# A nanobody against a DUF5714 domain protein

The starting design is a nanobody modelled against a mostly helical face of a DUF5714 domain-containing protein from Bacillota.

Target sequence: MEERLNNFDLYGYITAQCLKYYSESPSKPPLEMAEALMEHPDFLMHCPEHHYLVPAVLLTAACRMQGRPADDLAKLLEETQTRSKNVLGAFCGLYGACGAAIGIGIYASVLTNTTPYSVETWSAVNLGTAESLLEMAKINGPRCCKRNTYLALQYASSFSREHLGIDLADCGAIQCTHSARNKECKRGQCPFYQQSV

Starting nanobody, numbered sequentially rather than by an antibody scheme: EVQLLESGGGEVQPGGSLRLSCAASGFTFSKSIMSWYRQAPGKQREWVSVITSDGDTAYAESVKGRFTISRDNAKNTLYLQMSSLRAEDTAVYYCTSYVKEDPRRGRFKDYWGQGTLVTVKP

Structure prediction before any mutation:
Amino acid sequence: MEERLNNFDLYGYITAQCLKYYSESPSKPPLEMAEALMEHPDFLMHCPEHHYLVPAVLLTAACRMQGRPADDLAKLLEETQTRSKNVLGAFCGLYGACGAAIGIGIYASVLTNTTPYSVETWSAVNLGTAESLLEMAKINGPRCCKRNTYLALQYASSFSREHLGIDLADCGAIQCTHSARNKECKRGQCPFYQQSV
Amino acid sequence: EVQLLESGGGEVQPGGSLRLSCAASGFTFSKSIMSWYRQAPGKQREWVSVITSDGDTAYAESVKGRFTISRDNAKNTLYLQMSSLRAEDTAVYYCTSYVKEDPRRGRFKDYWGQGTLVTVKP
Repeated sequence: MEERLNNFDLYGYITAQCLKYYSESPSKPPLEMAEALMEHPDFLMHCPEHHYLVPAVLLTAACRMQGRPADDLAKLLEETQTRSKNVLGAFCGLYGACGAAIGIGIYASVLTNTTPYSVETWSAVNLGTAESLLEMAKINGPRCCKRNTYLALQYASSFSREHLGIDLADCGAIQCTHSARNKECKRGQCPFYQQSV
Repeated sequence: EVQLLESGGGEVQPGGSLRLSCAASGFTFSKSIMSWYRQAPGKQREWVSVITSDGDTAYAESVKGRFTISRDNAKNTLYLQMSSLRAEDTAVYYCTSYVKEDPRRGRFKDYWGQGTLVTVKP
């Protein structure tokens, strides 16, 4: 829903925070950056900004592992934001491809400078989207943007190592803190649901 | 034709200040990512600072707290305010612009100015 998403510039916020995290010591792993960003009150439970969040935190961590200057990260984030905005809201239901999974492909594509004409990197970029999407599709609906973000970030560690040669830190155990505000939460059917007794 | 023209370099004493300017033309300045680089004699070129189209900034650790990057989109001009200058800041300073050439193909190109010399006396 476009009107819900245009009141605060979440895309600009994600970029600004990623550049800030980039210079911090010690560095934040992607999951920690994503959790901090999703705590912002205008970051809705379900919204298309998750499509940018996923590749943005991955690029921030990957560029840091590569020792790139911050202007390289700024360039990659600008391109990533542009591409992520083309993955419209409701994409997962209307087109059968979750934007968080496409976000893995975008992350790989901007790092490798992949185009439709690329020979060597095209397959890996598409595998990133396909394999993360497959993991998400194993769980029945309704969709949860937080769940799919977590699934994408979990997958990104092995993907980055195997296909990009980048050793991102694995996610630890993930316990979702968003269940109470999610009216569509699958609770025990979600792998990240935090059961309290 | 993309053009980047730096100015404002010169000699200063340690602890002094200088303001560098970079006049830009030939592209949509307000949508570009702009950076400063520098190259000291006998050394490799190093990144100094970046400013995004939205005005977010980052700095190399060696200049943080002493240098301030800014942009004036109405004048198509990039600035670097340098203060508390040290001998190790002596270098040729380059303005750079990261410009999208073909948005559909995701292609970008870096453009570079000719540089302006900053000399901080020993």

Binder S35 and Y37 hydrogen-bond to target D71, with binder W47 and V50 packed alongside. In CDR3, D110 and K100 form salt bridges with target K75 and E79. Every structure and outcome here is computed, with nothing measured in a lab. Each mutant is compared with the parent sequence, the best design so far.

## The helical face and CDR3

Binder S35 hydrogen-bonds to target D71, and Y98 rests against target K75. What is the likely effect of S35E with Y98F?

Likely a large loss in binding, with no reliable pose. A glutamate beside D71 probably brings repulsion, though the lost tyrosine hydroxyl may also matter.

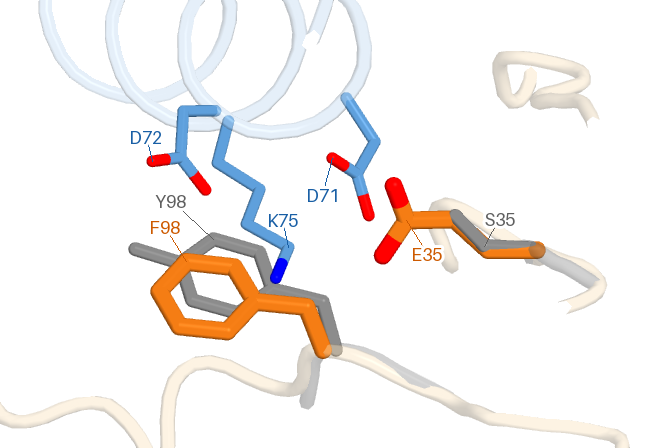
S35E and Y98F overlaid on the parent pose, with old side chains gray, new ones orange, and target D71, D72 and K75 blue. The close-ups each come from a single predicted structure, whose polar contacts are dashed; the text counts only contacts that most of the models share.

Binder G106 grazes the target, while F108 lies against target E79. Is the G106F, F108Y mutant a stronger binder?

No, it is predicted to bind about as well, so the parent sequence stays. F106 reaches target T115 and P116, and Y108 and S53 hydrogen-bond to target E79 and E78, respectively. These added contacts bring no evident gain.

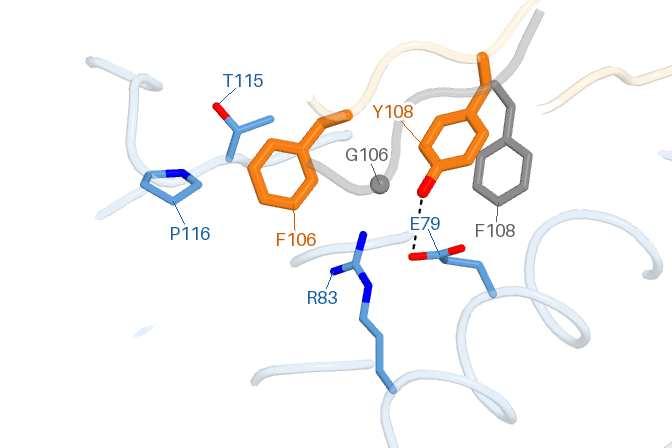
G106F and F108Y near target E79, R83, T115 and P116.

Binder D56 touches target A16, R105 meets target Y117, F108 meets target E79, and R104 has no steady partner. Is D56T, R104E, R105F and F108Y together an improvement or a regression?

A predicted improvement, and this becomes the parent sequence. T56 adds contact with target L19, F105 spreads across target T115, P116 and Y117, and the Y108 and S53 hydrogen bonds reappear. Those bonds accompanied no gain before, so the new packing may be what helps, although no substitution is isolated.

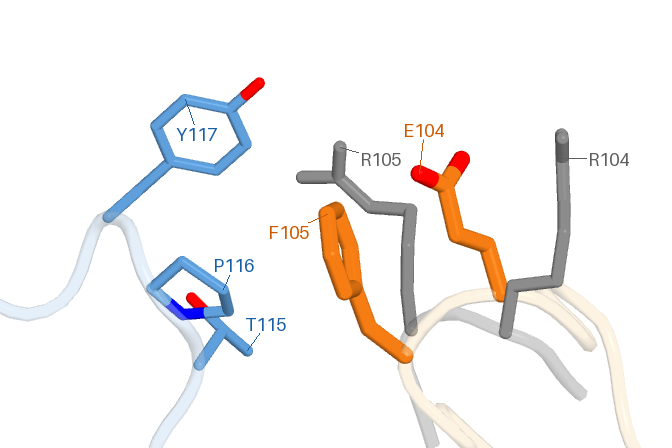
R105F and R104E with target T115, P116 and Y117.

## Around target D71, K75 and E78

Binder S35, Y98 and K100 engage target D71, K75 and E79, respectively, and Y108 also bonds to E79. Would S35D, Y98R, K100F and Y108H be worth keeping?

No, predicted binding declines sharply, and the placement becomes uncertain. Likely causes include an acid facing D71, a base facing K75 and the removal of a salt bridge.

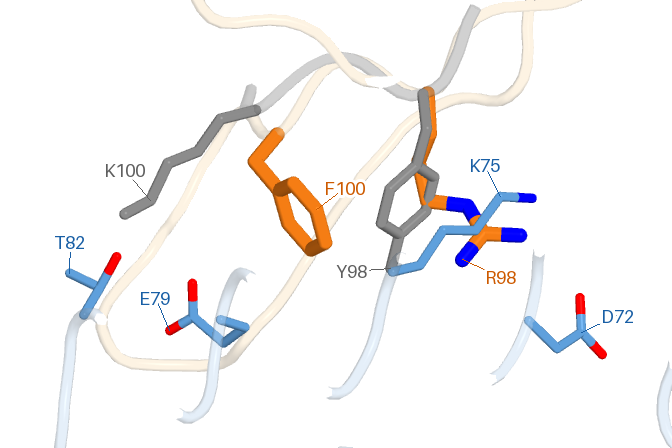
K100F and Y98R overlaid on the parent pose near target D72, K75, E79 and T82.

Binder I33 lies against target K75 and E78, and F105 covers the target's P116 loop. Y108 and D110 pair with target E79 and K75. Does combining I33N, F105Y, Y108N and D110E weaken the interaction?

Yes, the modelled interaction weakens greatly, leaving no dependable pose. The asparagines may pack poorly against the hydrocarbon stems of the target's charged side chains.

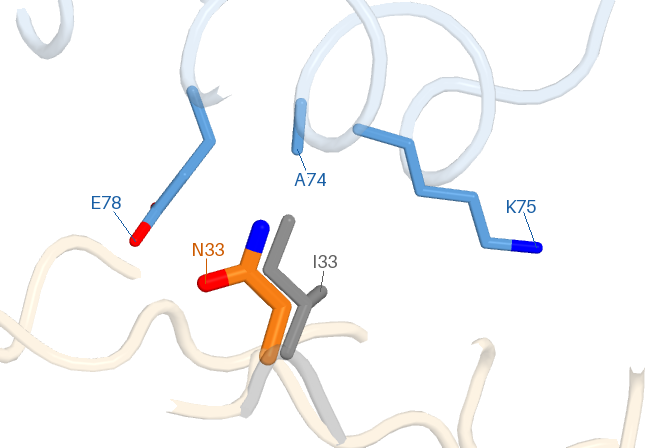
I33N overlaid on the parent pose beside target A74, K75 and E78.

Binder I33 contacts target K75 and E78, while A58 only brushes target A70. Does the I33Q, A58V mutant bind more tightly than the parent sequence?

No, it is predicted to bind far less tightly, and its contacts are uncertain. Glutamine may be too long and polar here, though this mutant alone cannot separate the substitutions.

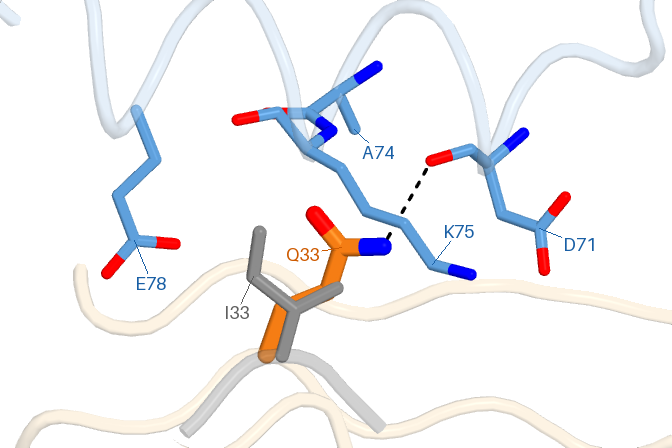
I33Q with target D71, A74, K75 and E78.

Binder D54 sits near the like-charged target D9, K100 and D110 form salt bridges, and F105 covers the target loop. What is the likely effect of D54N, K100R, F105E and D110E?

Likely a large loss in binding. N54 removes one like-charge pairing and both bridges survive, but R100 now approaches target R83, and E110 target D71. E105 touches only target Y117. Binder S35 loses its packing against D71, and binder K64 loses a hydrogen bond to target S23. New repulsion and thinner packing plausibly outweigh any relief.

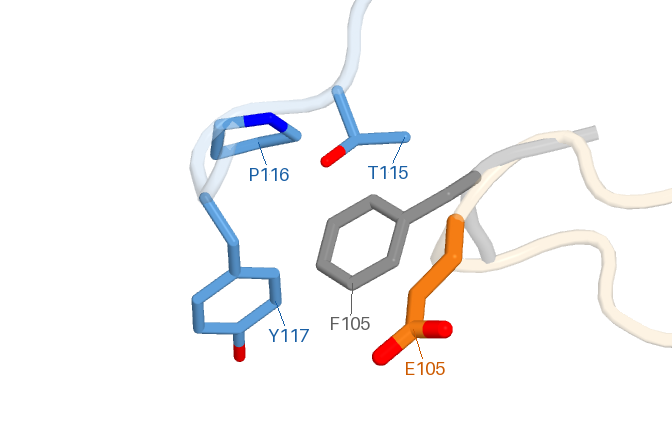
F105E beside target T115, P116 and Y117.

Binder S35 and Y98 meet target D71 and K75. Is the S35H, Y98H mutant a stronger binder?

No, it is predicted to be far weaker, with no settled position. Histidine may crowd the space that serine fills beside D71, and may offer K75 a poorer ring than tyrosine does.

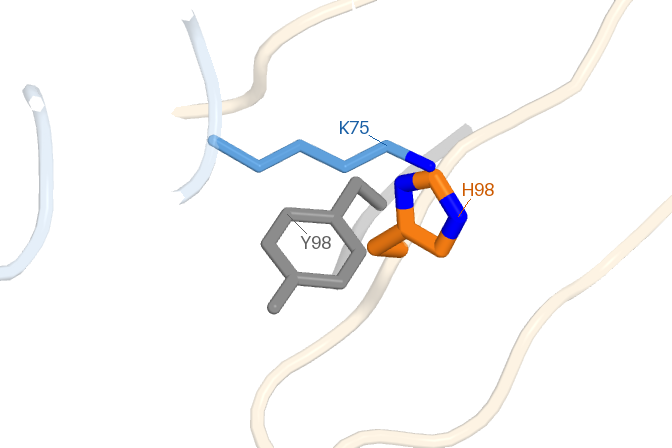
Y98H overlaid on the parent pose beside target K75.

Binder I33 and D110 both contact target K75, D54 lies near target D9, and Y108 bonds to target E79. Is the I33F, D54E, Y108T, D110A mutant an improvement or a regression?

A large predicted regression, without a trustworthy pose. Alanine cannot form the salt bridge, threonine may fall short of E79, and phenylalanine may be too bulky.

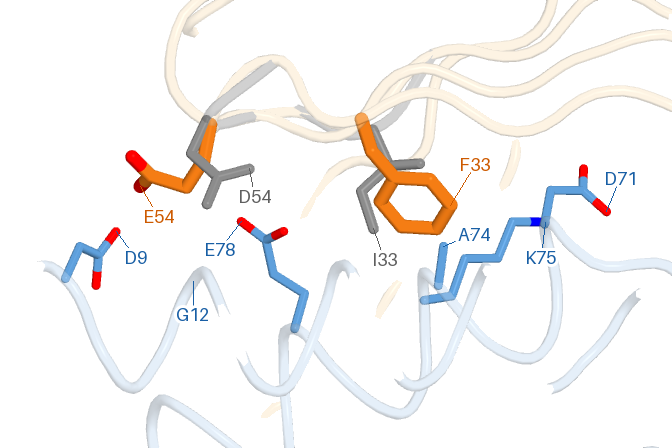
I33F and D54E overlaid on the parent pose near target D9, K75 and E78.

## CDR2 and its neighbors

Binder V50 touches target D71, and S53 bonds to target E78. A58 and G106 skim target A70 and E79. Would V50I, S53R, A58L and G106Y be worth adopting?

No, computed binding falls steeply, and no clear pose emerges. Arginine could in principle pair with E78, but every substitution adds bulk, so crowding is plausible.

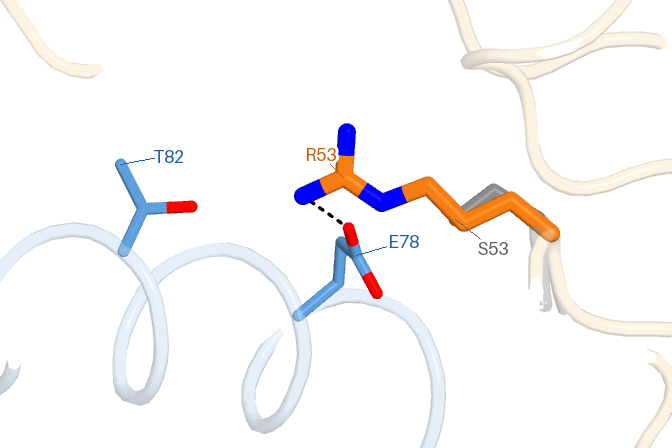
S53R with target E78 and T82.

Binder K31 and A58 make only glancing contact with target E78 and A70. Does K31S with A58V weaken the interaction?

No, the predicted interaction is essentially unaffected, and the parent sequence stays. V58 nestles against target L19 and A70, and binder D54 no longer sits close to target D9, but binder S53 and K64 lose their hydrogen bonds. Tolerance of A58V here points to I33Q as the likelier problem in their earlier pairing.

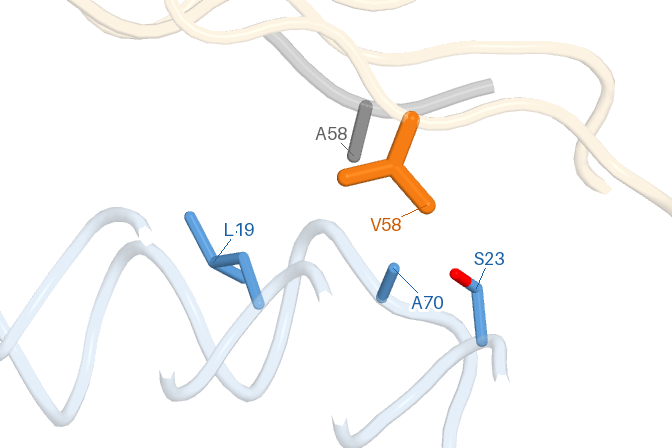
A58V with target L19, S23 and A70.

Binder S35 and Y98 meet target D71 and K75, while Y108 bonds to target E79 and G106 grazes it. Does the S35D, Y98P, G106Y, Y108L mutant bind more tightly?

No, far less tightly by prediction, with its placement unresolved. An acid again faces D71, proline may distort the base of CDR3, and leucine has no hydroxyl to offer E79.

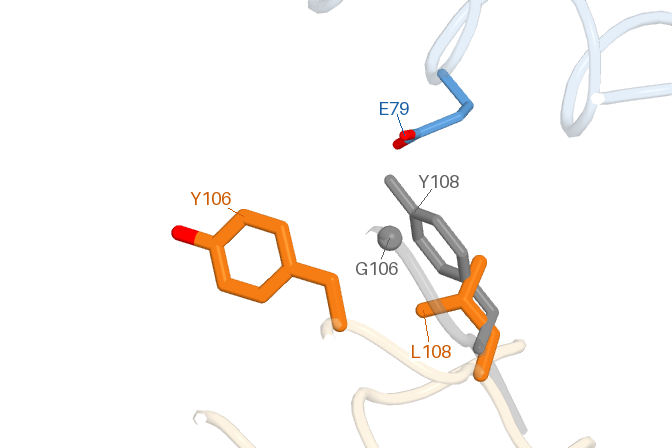
Y108L and G106Y overlaid on the parent pose near target E79.

## The central helix and the target's P116 loop

Binder I33 leans on target K75 and E78, and S35 bonds to target D71. What is the likely effect of I33L with S35P?

Likely a large loss in binding, with no convincing pose. Proline removes the hydroxyl and may disrupt the strand, so leucine cannot be judged separately.

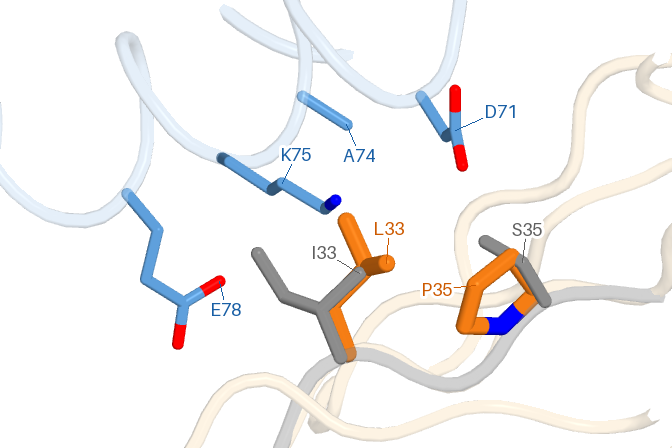
I33L and S35P overlaid on the parent pose near target D71, A74, K75 and E78.

Binder I33 touches target K75 and E78, while F105 spans target T115 to Y117. Is the I33V, F105S mutant a stronger binder?

No, it is expected to bind about as well, and is not carried forward. V33 keeps isoleucine's partners, while S105 retains only T115. Either the ring is dispensable or valine offsets its loss.

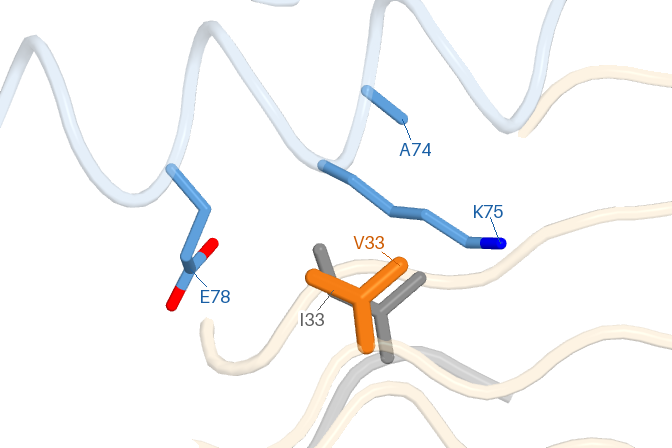
I33V with target A74, K75 and E78.

Binder T52 brushes target L19, A74 and E78, and S53 bonds to E78. Is T52V with S53T an improvement or a regression?

Neither, as predicted binding is on par, and the parent sequence stays. V52 remains peripheral, while T53 keeps the hydrogen bond and adds packing against E78. Retaining a small hydroxyl side chain may explain the tolerance.

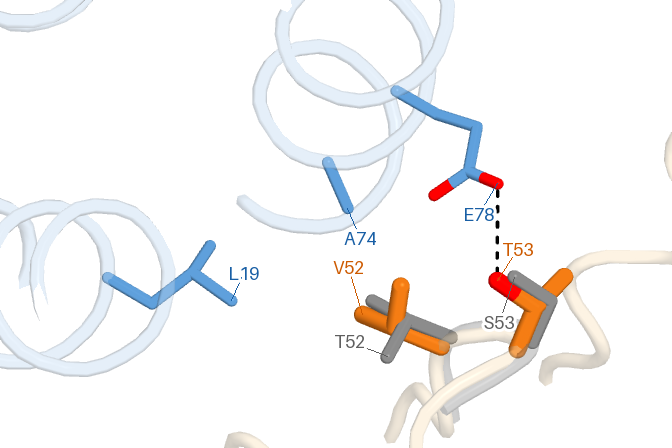
T52V and S53T with target L19, A74 and E78.

Binder I33 and Y98 contact target K75, F105 covers the target loop, and R107 skims target T115. Would I33D, Y98Q, F105W and R107T be worth keeping?

No, predicted binding declines heavily, and the pose is unreliable. Aspartate near target E78 and the loss of the ring against K75 are plausible causes.

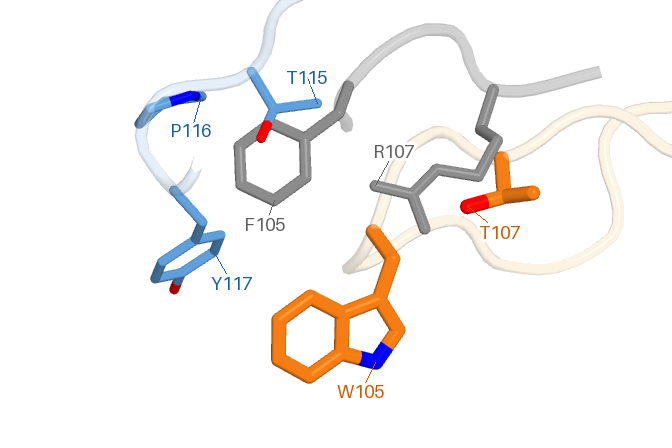
F105W and R107T overlaid on the parent pose near target T115, P116 and Y117.

Binder I33 rests on target K75 and E78, while R107 hardly reaches target T115. Does I33V with R107I weaken the interaction?

No, the predicted interaction tightens, and both substitutions are kept. V33 holds the same partners and I107 has no steady one, so the contacts do not explain the gain.

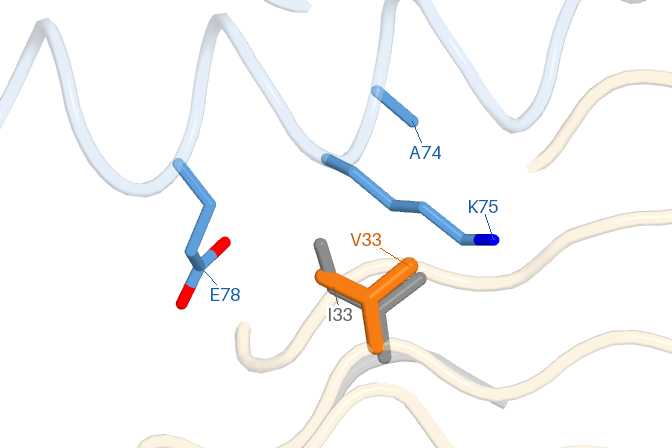
I33V beside target A74, K75 and E78.

## What this target wants

The best design carries I33V, D56T, R104E, R105F, R107I and F108Y. It is predicted to bind far better than the start, with moderate confidence in the modelled interface.

Final sequence: EVQLLESGGGEVQPGGSLRLSCAASGFTFSKSVMSWYRQAPGKQREWVSVITSDGTTAYAESVKGRFTISRDNAKNTLYLQMSSLRAEDTAVYYCTSYVKEDPEFGIYKDYWGQGTLVTVKP

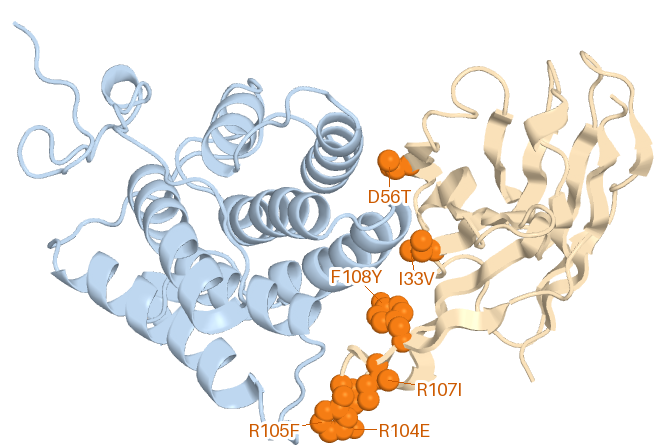
The final complex, with the target pale blue, the binder pale orange and side chains that differ from the start as orange spheres.

The predictions favor neutral hydrogen-bond donors at target D71, supplied by binder S35 and Y37 and flanked by hydrophobic W47 and V50. Target K75 and E79 each receive a tyrosine and an opposite charge: binder Y98 and D110 for the first, Y108 and K100 for the second. Binder position 33 appears to suit a compact, beta-branched hydrophobic residue, valine or isoleucine.

The edges allow more variety. Serine or threonine at binder position 53 bonds to target E78, T56 meets target A16 and L19, and F105 covers target P116 and Y117, though its ring may not be essential.

The predictions disfavor mutants that replace binder S35 or Y98, put polar or bulky residues at position 33, or bring like charges toward the target's central helix. These substitutions all come in combinations, so each individual preference remains an inference.